# Designing a nanobody against a Chloroflexota histidine kinase

Target, a histidine kinase from Chloroflexota (possibly a single domain of it): MTTVSPSTQEARILVVEDDPNNRLVITRLLRLAGVAPENIFETESDAAEYLRAHLPDGVDLVLLDLQLPKKDGYEILQELRDDPIWTKLRVVALTANVMRQDVERARAAGFDGFIGKPIDGRRFSDVLHRLLGGESVWTVM

Starting nanobody, numbered sequentially rather than by an antibody scheme: QVQLVESGGALVQPGGSLRLSCAASGFTVSDYIMRWYRQAPGKEREWVAGMYSGSDRTSYEDSVKGRFTISRDDARNTVYLQMNSLKPEDTAVYYCNVFIGGQYWGQGTQVTVSS

All structures and effects on binding described here come from computational prediction, and none was measured in a laboratory.

## CDR1 and the target's Q67–D72 loop

The first step, I33->H in the binder's CDR1, ranked higher than the starting design. I33 had rested against target Q67 and D72. The histidine still lay against D72, but it also touched P69 and hydrogen-bonded to the backbone of L68 and P69. A loop with exposed backbone groups probably suits a polar ring better than a purely hydrocarbon side chain. The gain came despite the loss of binder R35's packing on target K70, Y37's hydrogen bond to the K70 backbone and S53's side-chain bond to Q67. H33 was carried forward, and this design became the incumbent, the best so far.

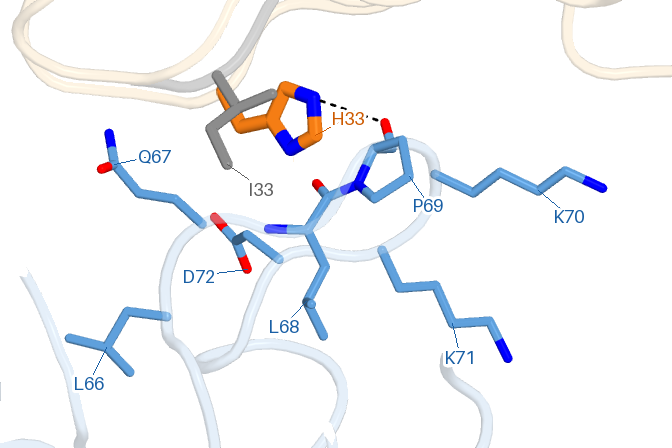
Binder I33->H beside target Q67, L68, P69 and D72, with the old side chain in gray, the new one in orange and target residues in blue. Here and below, any dashes link polar atoms that lie close in one sampled model; the text counts only contacts that most of the models share.

## CDR2 near target Q67 and N97

Y52->R, in CDR2, was predicted to destabilize the complex severely. The tyrosine had lain across target Q67, L68 and P69, whereas the arginine variant could not be docked with confidence. A flexible, charged side chain is likely a poor cover for leucine and proline, although no reliable pose was available to confirm this.

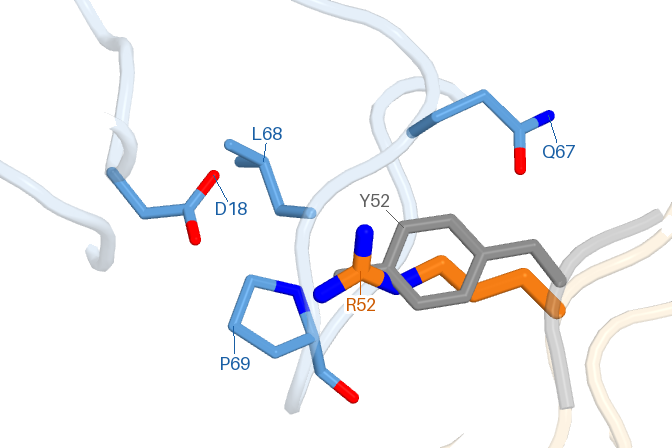
Binder Y52->R with target D18, Q67, L68 and P69.

With G54->N, two positions along, the ranking was essentially unchanged. The glycine had only grazed target N97, and the asparagine grazed N97 and D102. Neither made a firm contact at this edge of the interface, and G54 stayed.

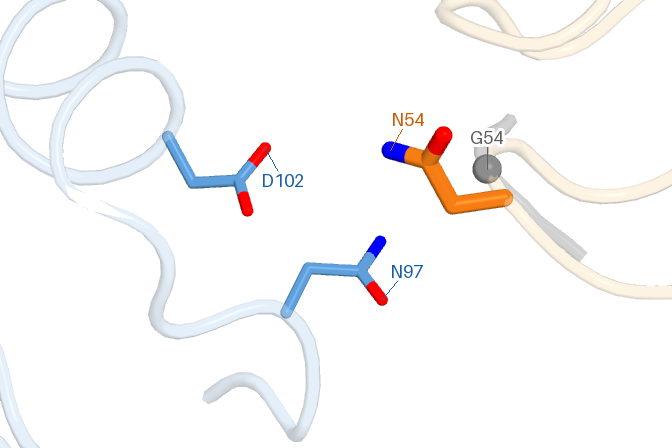
Binder G54->N near target N97 and D102.

## The contacts around target P69, K70 and E75

The modelled interaction became much weaker with R35->G. This CDR1 arginine had tied two parts of the target together, hydrogen-bonding to the backbone of loop residue K70 and forming a salt bridge with E75 on the adjoining helix. Glycine has no side chain for either job, and the variant had no dependable pose.

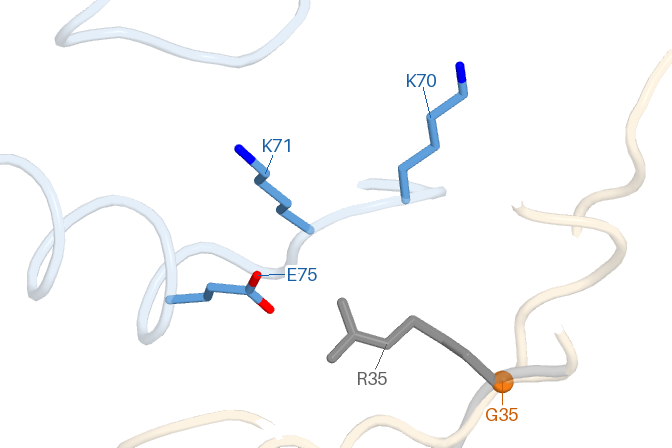
Binder R35->G, laid onto the incumbent's pose, with target K70, K71 and E75.

Back in CDR2, Y52->S ranked far lower than the incumbent, and its placement on the target was uncertain. Serine keeps a hydroxyl but lacks the ring that had covered target Q67, L68 and P69. Together with the arginine result, this suggested that the position needed nonpolar surface more than hydrogen-bonding groups.

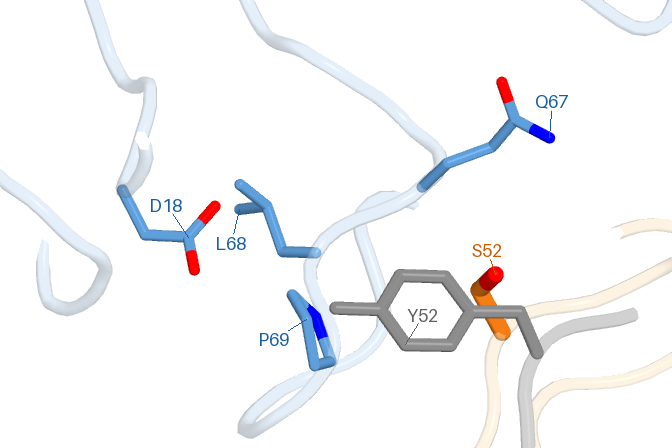
Binder Y52->S with target D18, Q67, L68 and P69.

The next step paired Y52->D with F99->E in CDR3, and the design was predicted to bind far more weakly. Binder F99 had packed against Y74, E75 and Q78 on the target helix, so two aromatic contacts were exchanged for acids at once. A glutamate there might also be repelled by target E75. No trustworthy pose emerged, and the loss could not be divided between the mutations.

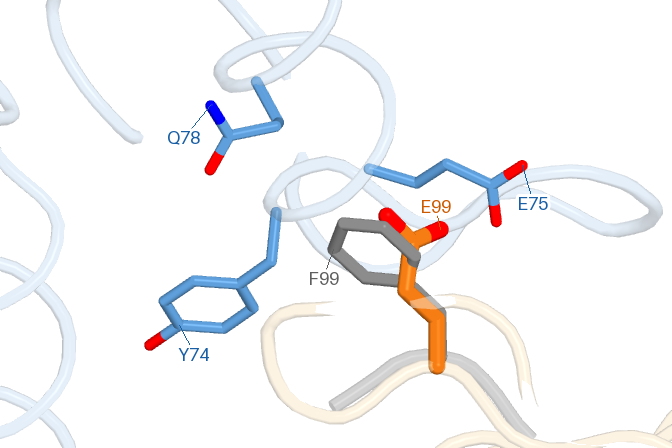
Binder F99->E from the double mutant, laid onto the incumbent's pose, with target Y74, E75 and Q78.

Y52->V together with S53->F left the modelled interaction about as strong as before. The valine reached only target Q67, giving up L68 and P69. The new phenylalanine packed against target L66, Q67, D72 and Y74, and position 53 kept its backbone hydrogen bond to Q67 while losing the one to N97.

Elsewhere, binder R57 gained a salt bridge with target D18 and a bond to the Q67 backbone, S59 bonded to the P69 backbone, and W47 lost its packing on P69. These gains may have offset the smaller side chain at 52, or valine may simply have been nonpolar enough. Neither mutation was kept.

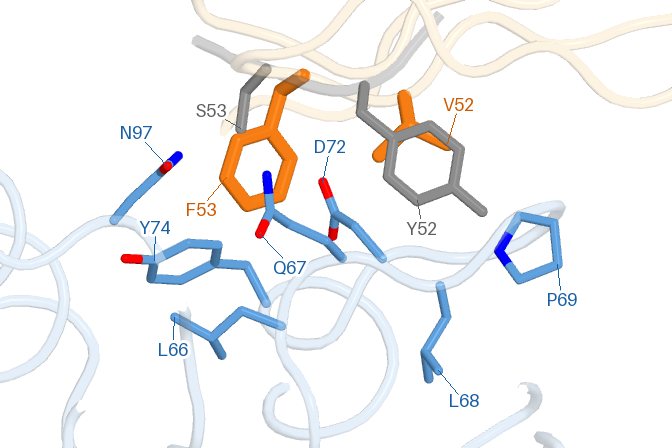
Binder Y52->V and S53->F with target L66, Q67, L68, P69, D72, Y74 and N97.

R35->I was predicted to destabilize the complex greatly. Isoleucine retains some bulk, but it can neither donate a hydrogen bond to the target's K70 backbone nor pair with E75, as the arginine had. The model found no convincing pose, and filling the space was apparently not enough.

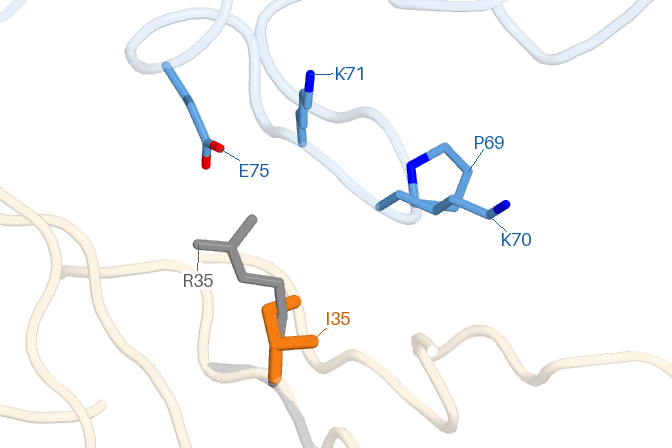
Binder R35->I, laid onto the incumbent's pose, with target P69, K70, K71 and E75.

Combining R35->F with F99->Y also ranked far lower, again without a reliable pose. The first mutation removed the charged link to target K70 and E75, and the second added a hydroxyl to the ring that had rested on Y74, E75 and Q78. Since the other replacements of R35 had been very costly on their own, this step said little about tyrosine at 99.

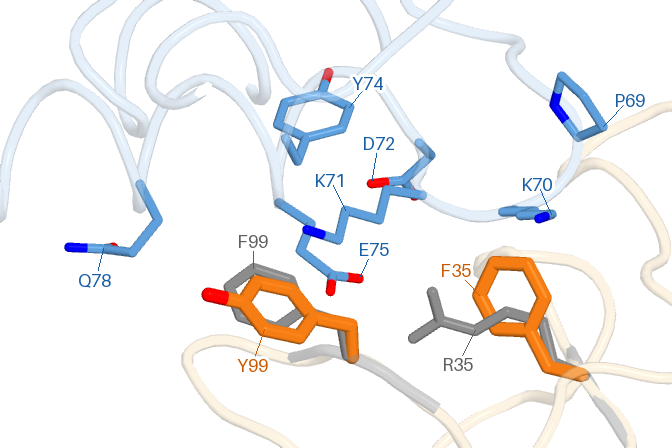
Binder R35->F and F99->Y, laid onto the incumbent's pose, with target residues including K70, Y74, E75 and Q78.

## CDR1 and the target's Q101–R105 helix

With D31->H, the design was predicted to bind more tightly. The aspartate had only brushed target R105, without a salt bridge despite their opposite charges. The histidine instead hydrogen-bonded to Q101 on the same helix. Trading a marginal contact for a defined one plausibly explained the gain, and H31 joined H33 in the incumbent.

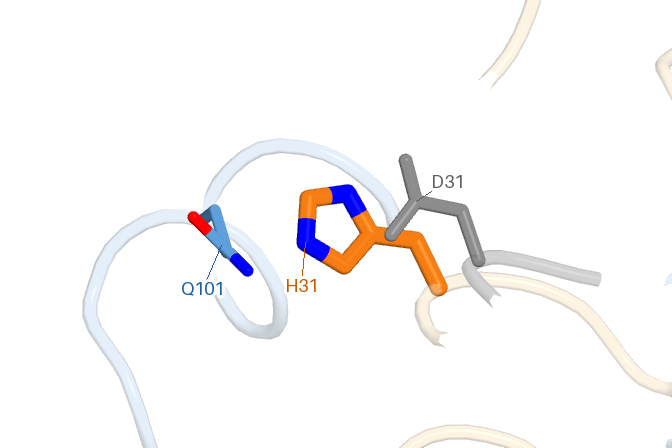
Binder D31->H beside target Q101.

## CDR2 from position 52 to 57

Y52->F and S53->E, made together, strengthened the modelled interaction. In the incumbent, Y52 had been touching target Q67 and L68, and the phenylalanine covered P69 as well. At 53, the backbone bond to target Q67 survived, but the serine's bonds to N97 were absent. Binder S59 also lost its packing on P69.

The result fitted a preference for nonpolar surface at 52 and showed that the tyrosine hydroxyl was dispensable in this pairing. The step could not reveal which mutation supplied the gain, and both were carried forward.

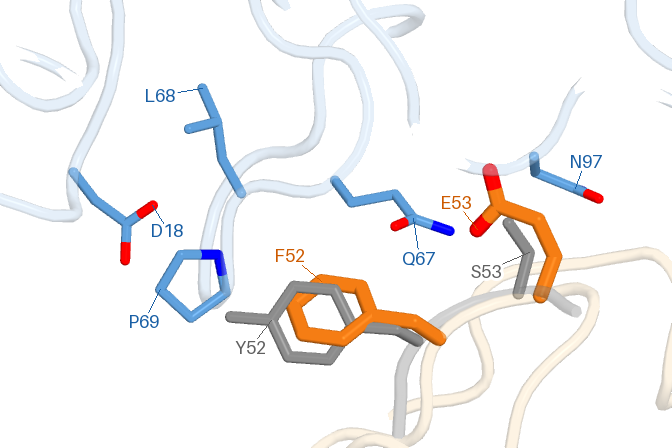
Binder Y52->F and S53->E with target D18, Q67, L68, P69 and N97.

D56->L made no appreciable difference to the ranking. Neither side chain held a steady contact with the target, which probably explained why such a large change in chemistry mattered so little. D56 was retained.

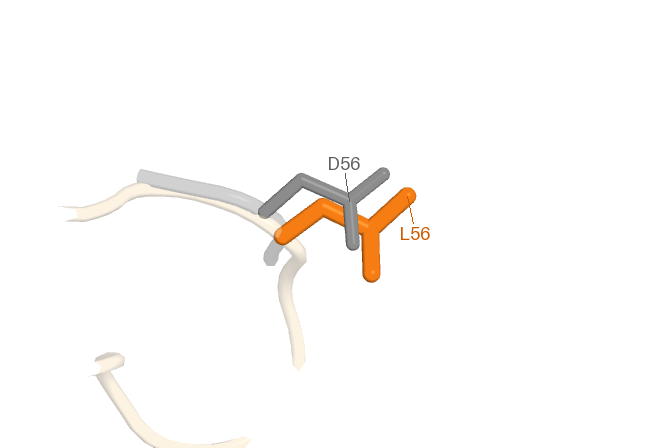
Binder D56->L, with no target residue close enough to be drawn.

R57->G in CDR2, combined with I100->N in CDR3, was predicted to bind much more weakly. The arginine had only skimmed target D18 and Q67, the glycine made no lasting contact, and position 100 had none before or after. Binder E53 lost its backbone bond to target Q67, although it gained packing on N97 and Y37 regained its bond to the K70 backbone. These shifts hardly accounted for so large a drop. Either mutation might have altered the shape of its own loop.

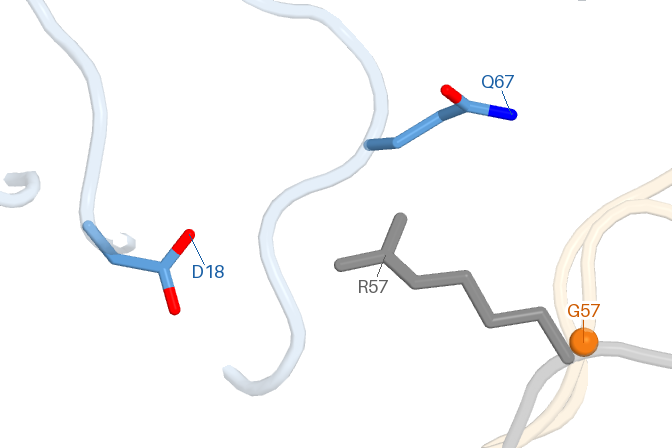
Binder R57->G from the double mutant, with target D18 and Q67.

## CDR1 opposite target K70 and E75

R35->K was predicted to stabilize the complex. Lysine preserved both the hydrogen bond to the target's K70 backbone and the salt bridge with E75, and it added packing against K70. Binder H33 lost its packing on target P69, and W47 lost its bond to that residue's backbone.

Unlike glycine, isoleucine and phenylalanine, lysine kept a positive charge on a long, flexible chain, which appeared to be what this site required. Its slimmer tip may have fitted better than arginine's. K35 became part of the incumbent.

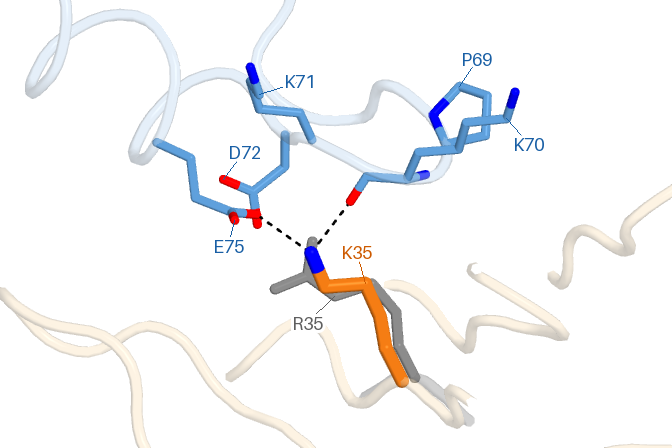
Binder R35->K with target P69, K70, K71, D72 and E75.

## Around target Q67 and the Y74–Q78 helix

The modelled interaction weakened sharply with R57->F. In this incumbent the arginine hydrogen-bonded to target Q67, whereas the phenylalanine found no steady partner. Binder E53 also lost both its backbone bond to Q67 and its packing there. That backbone bond had now disappeared in both variants lacking R57, suggesting that the arginine helped hold CDR2 against the target loop.

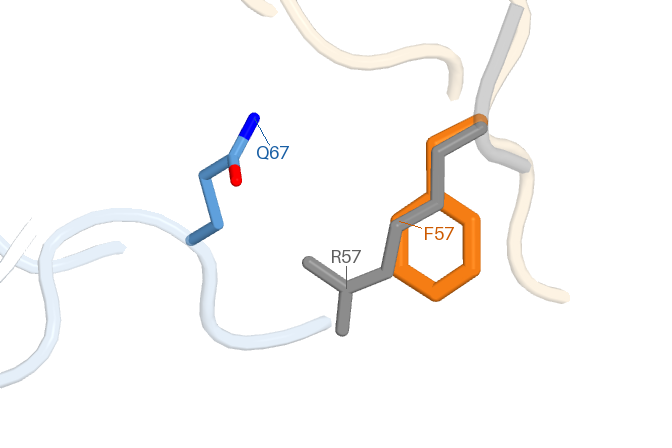
Binder R57->F near target Q67.

F99->R ranked far lower, and no pose could be assigned with confidence. The phenylalanine had packed on target Y74, E75 and Q78, while its backbone hydrogen-bonded to R105. Arginine might in principle have paired with E75, but it removed the aromatic ring and brought positive charge near target R105. As the only mutation made alone at 99, it gave the clearest sign that the ring's packing mattered.

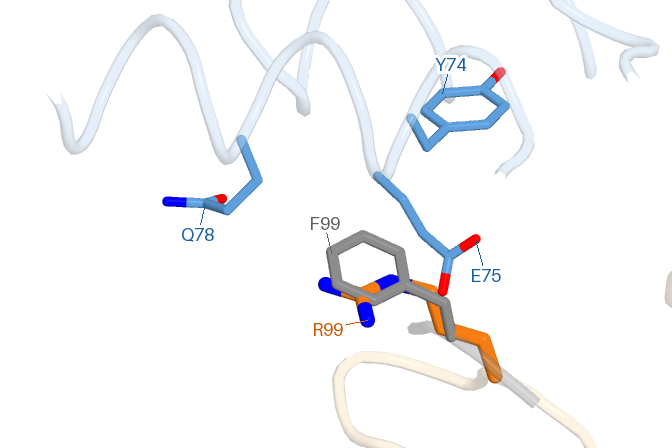
Binder F99->R with target Y74, E75 and Q78.

E53->T was predicted to bind more weakly. Threonine kept the backbone bonds that position 53 was making to target Q67 and N97 in this incumbent, but it lacked the glutamate's packing against Q67. Binder H33 regained contact with target P69 and lost its hydrogen bond to D72. The longer glutamate may have fitted Q67 better, and it was retained.

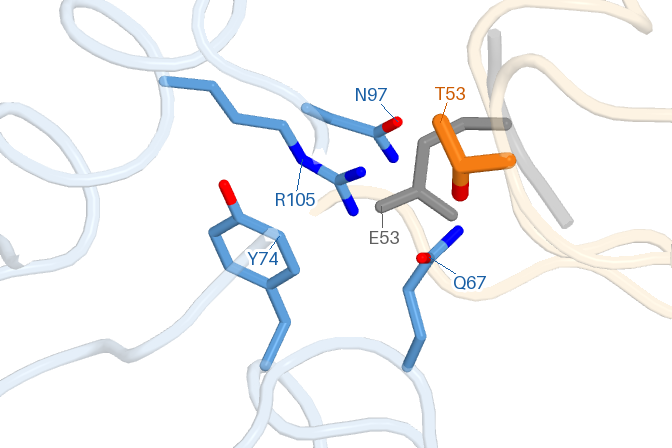
Binder E53->T with target Q67, Y74, N97 and R105.

## The resulting complex

The best design overall carried D31->H, I33->H, R35->K, Y52->F and S53->E. It ranked far higher than the starting nanobody, and its interface was predicted with confidence.

Final sequence: QVQLVESGGALVQPGGSLRLSCAASGFTVSHYHMKWYRQAPGKEREWVAGMFEGSDRTSYEDSVKGRFTISRDDARNTVYLQMNSLKPEDTAVYYCNVFIGGQYWGQGTQVTVSS

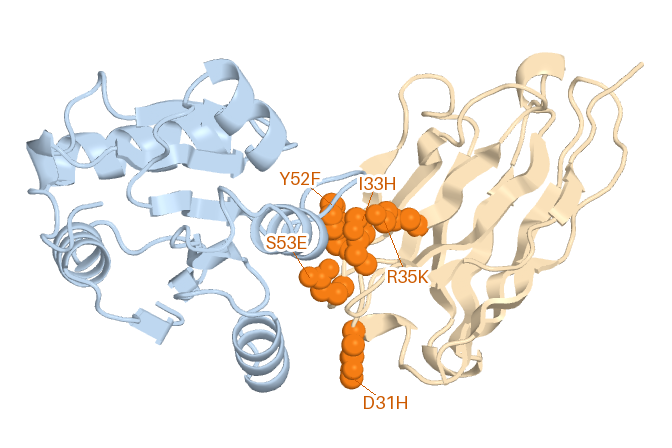
The whole final complex, with the target in pale blue, the binder in pale orange and side chains that differ from the start as orange spheres.

## What this target wants from a binder

The predictions favored a binder built around the target's Q67–D72 loop and the helix that follows it. Binder position 35 needed a long, positively charged side chain to link the K70 backbone with E75, and lysine ranked above arginine. Position 52 favored a nonpolar ring over target Q67, L68 and P69. Phenylalanine at 99 covered Y74, E75 and Q78, and no design without it held up.

Around this core, the predictions favored histidine at binder 33, bonded to target D72 in the final model, and at 31, bonded to Q101. Arginine at 57 and glutamate at 53 both engaged target Q67, with glutamate ranking above threonine. Three unchanged binder residues, never tested by mutation, completed the interface: Y32 against target R105, framework W47 against P69 and K70, and Q103 hydrogen-bonded to E75.

The predictions argued against an uncharged residue at 35, a charged or small polar residue at 52, a charge at 99, and replacing R57. The single mutations tried at 54 and 56 had little effect, so those positions looked the most tolerant of change.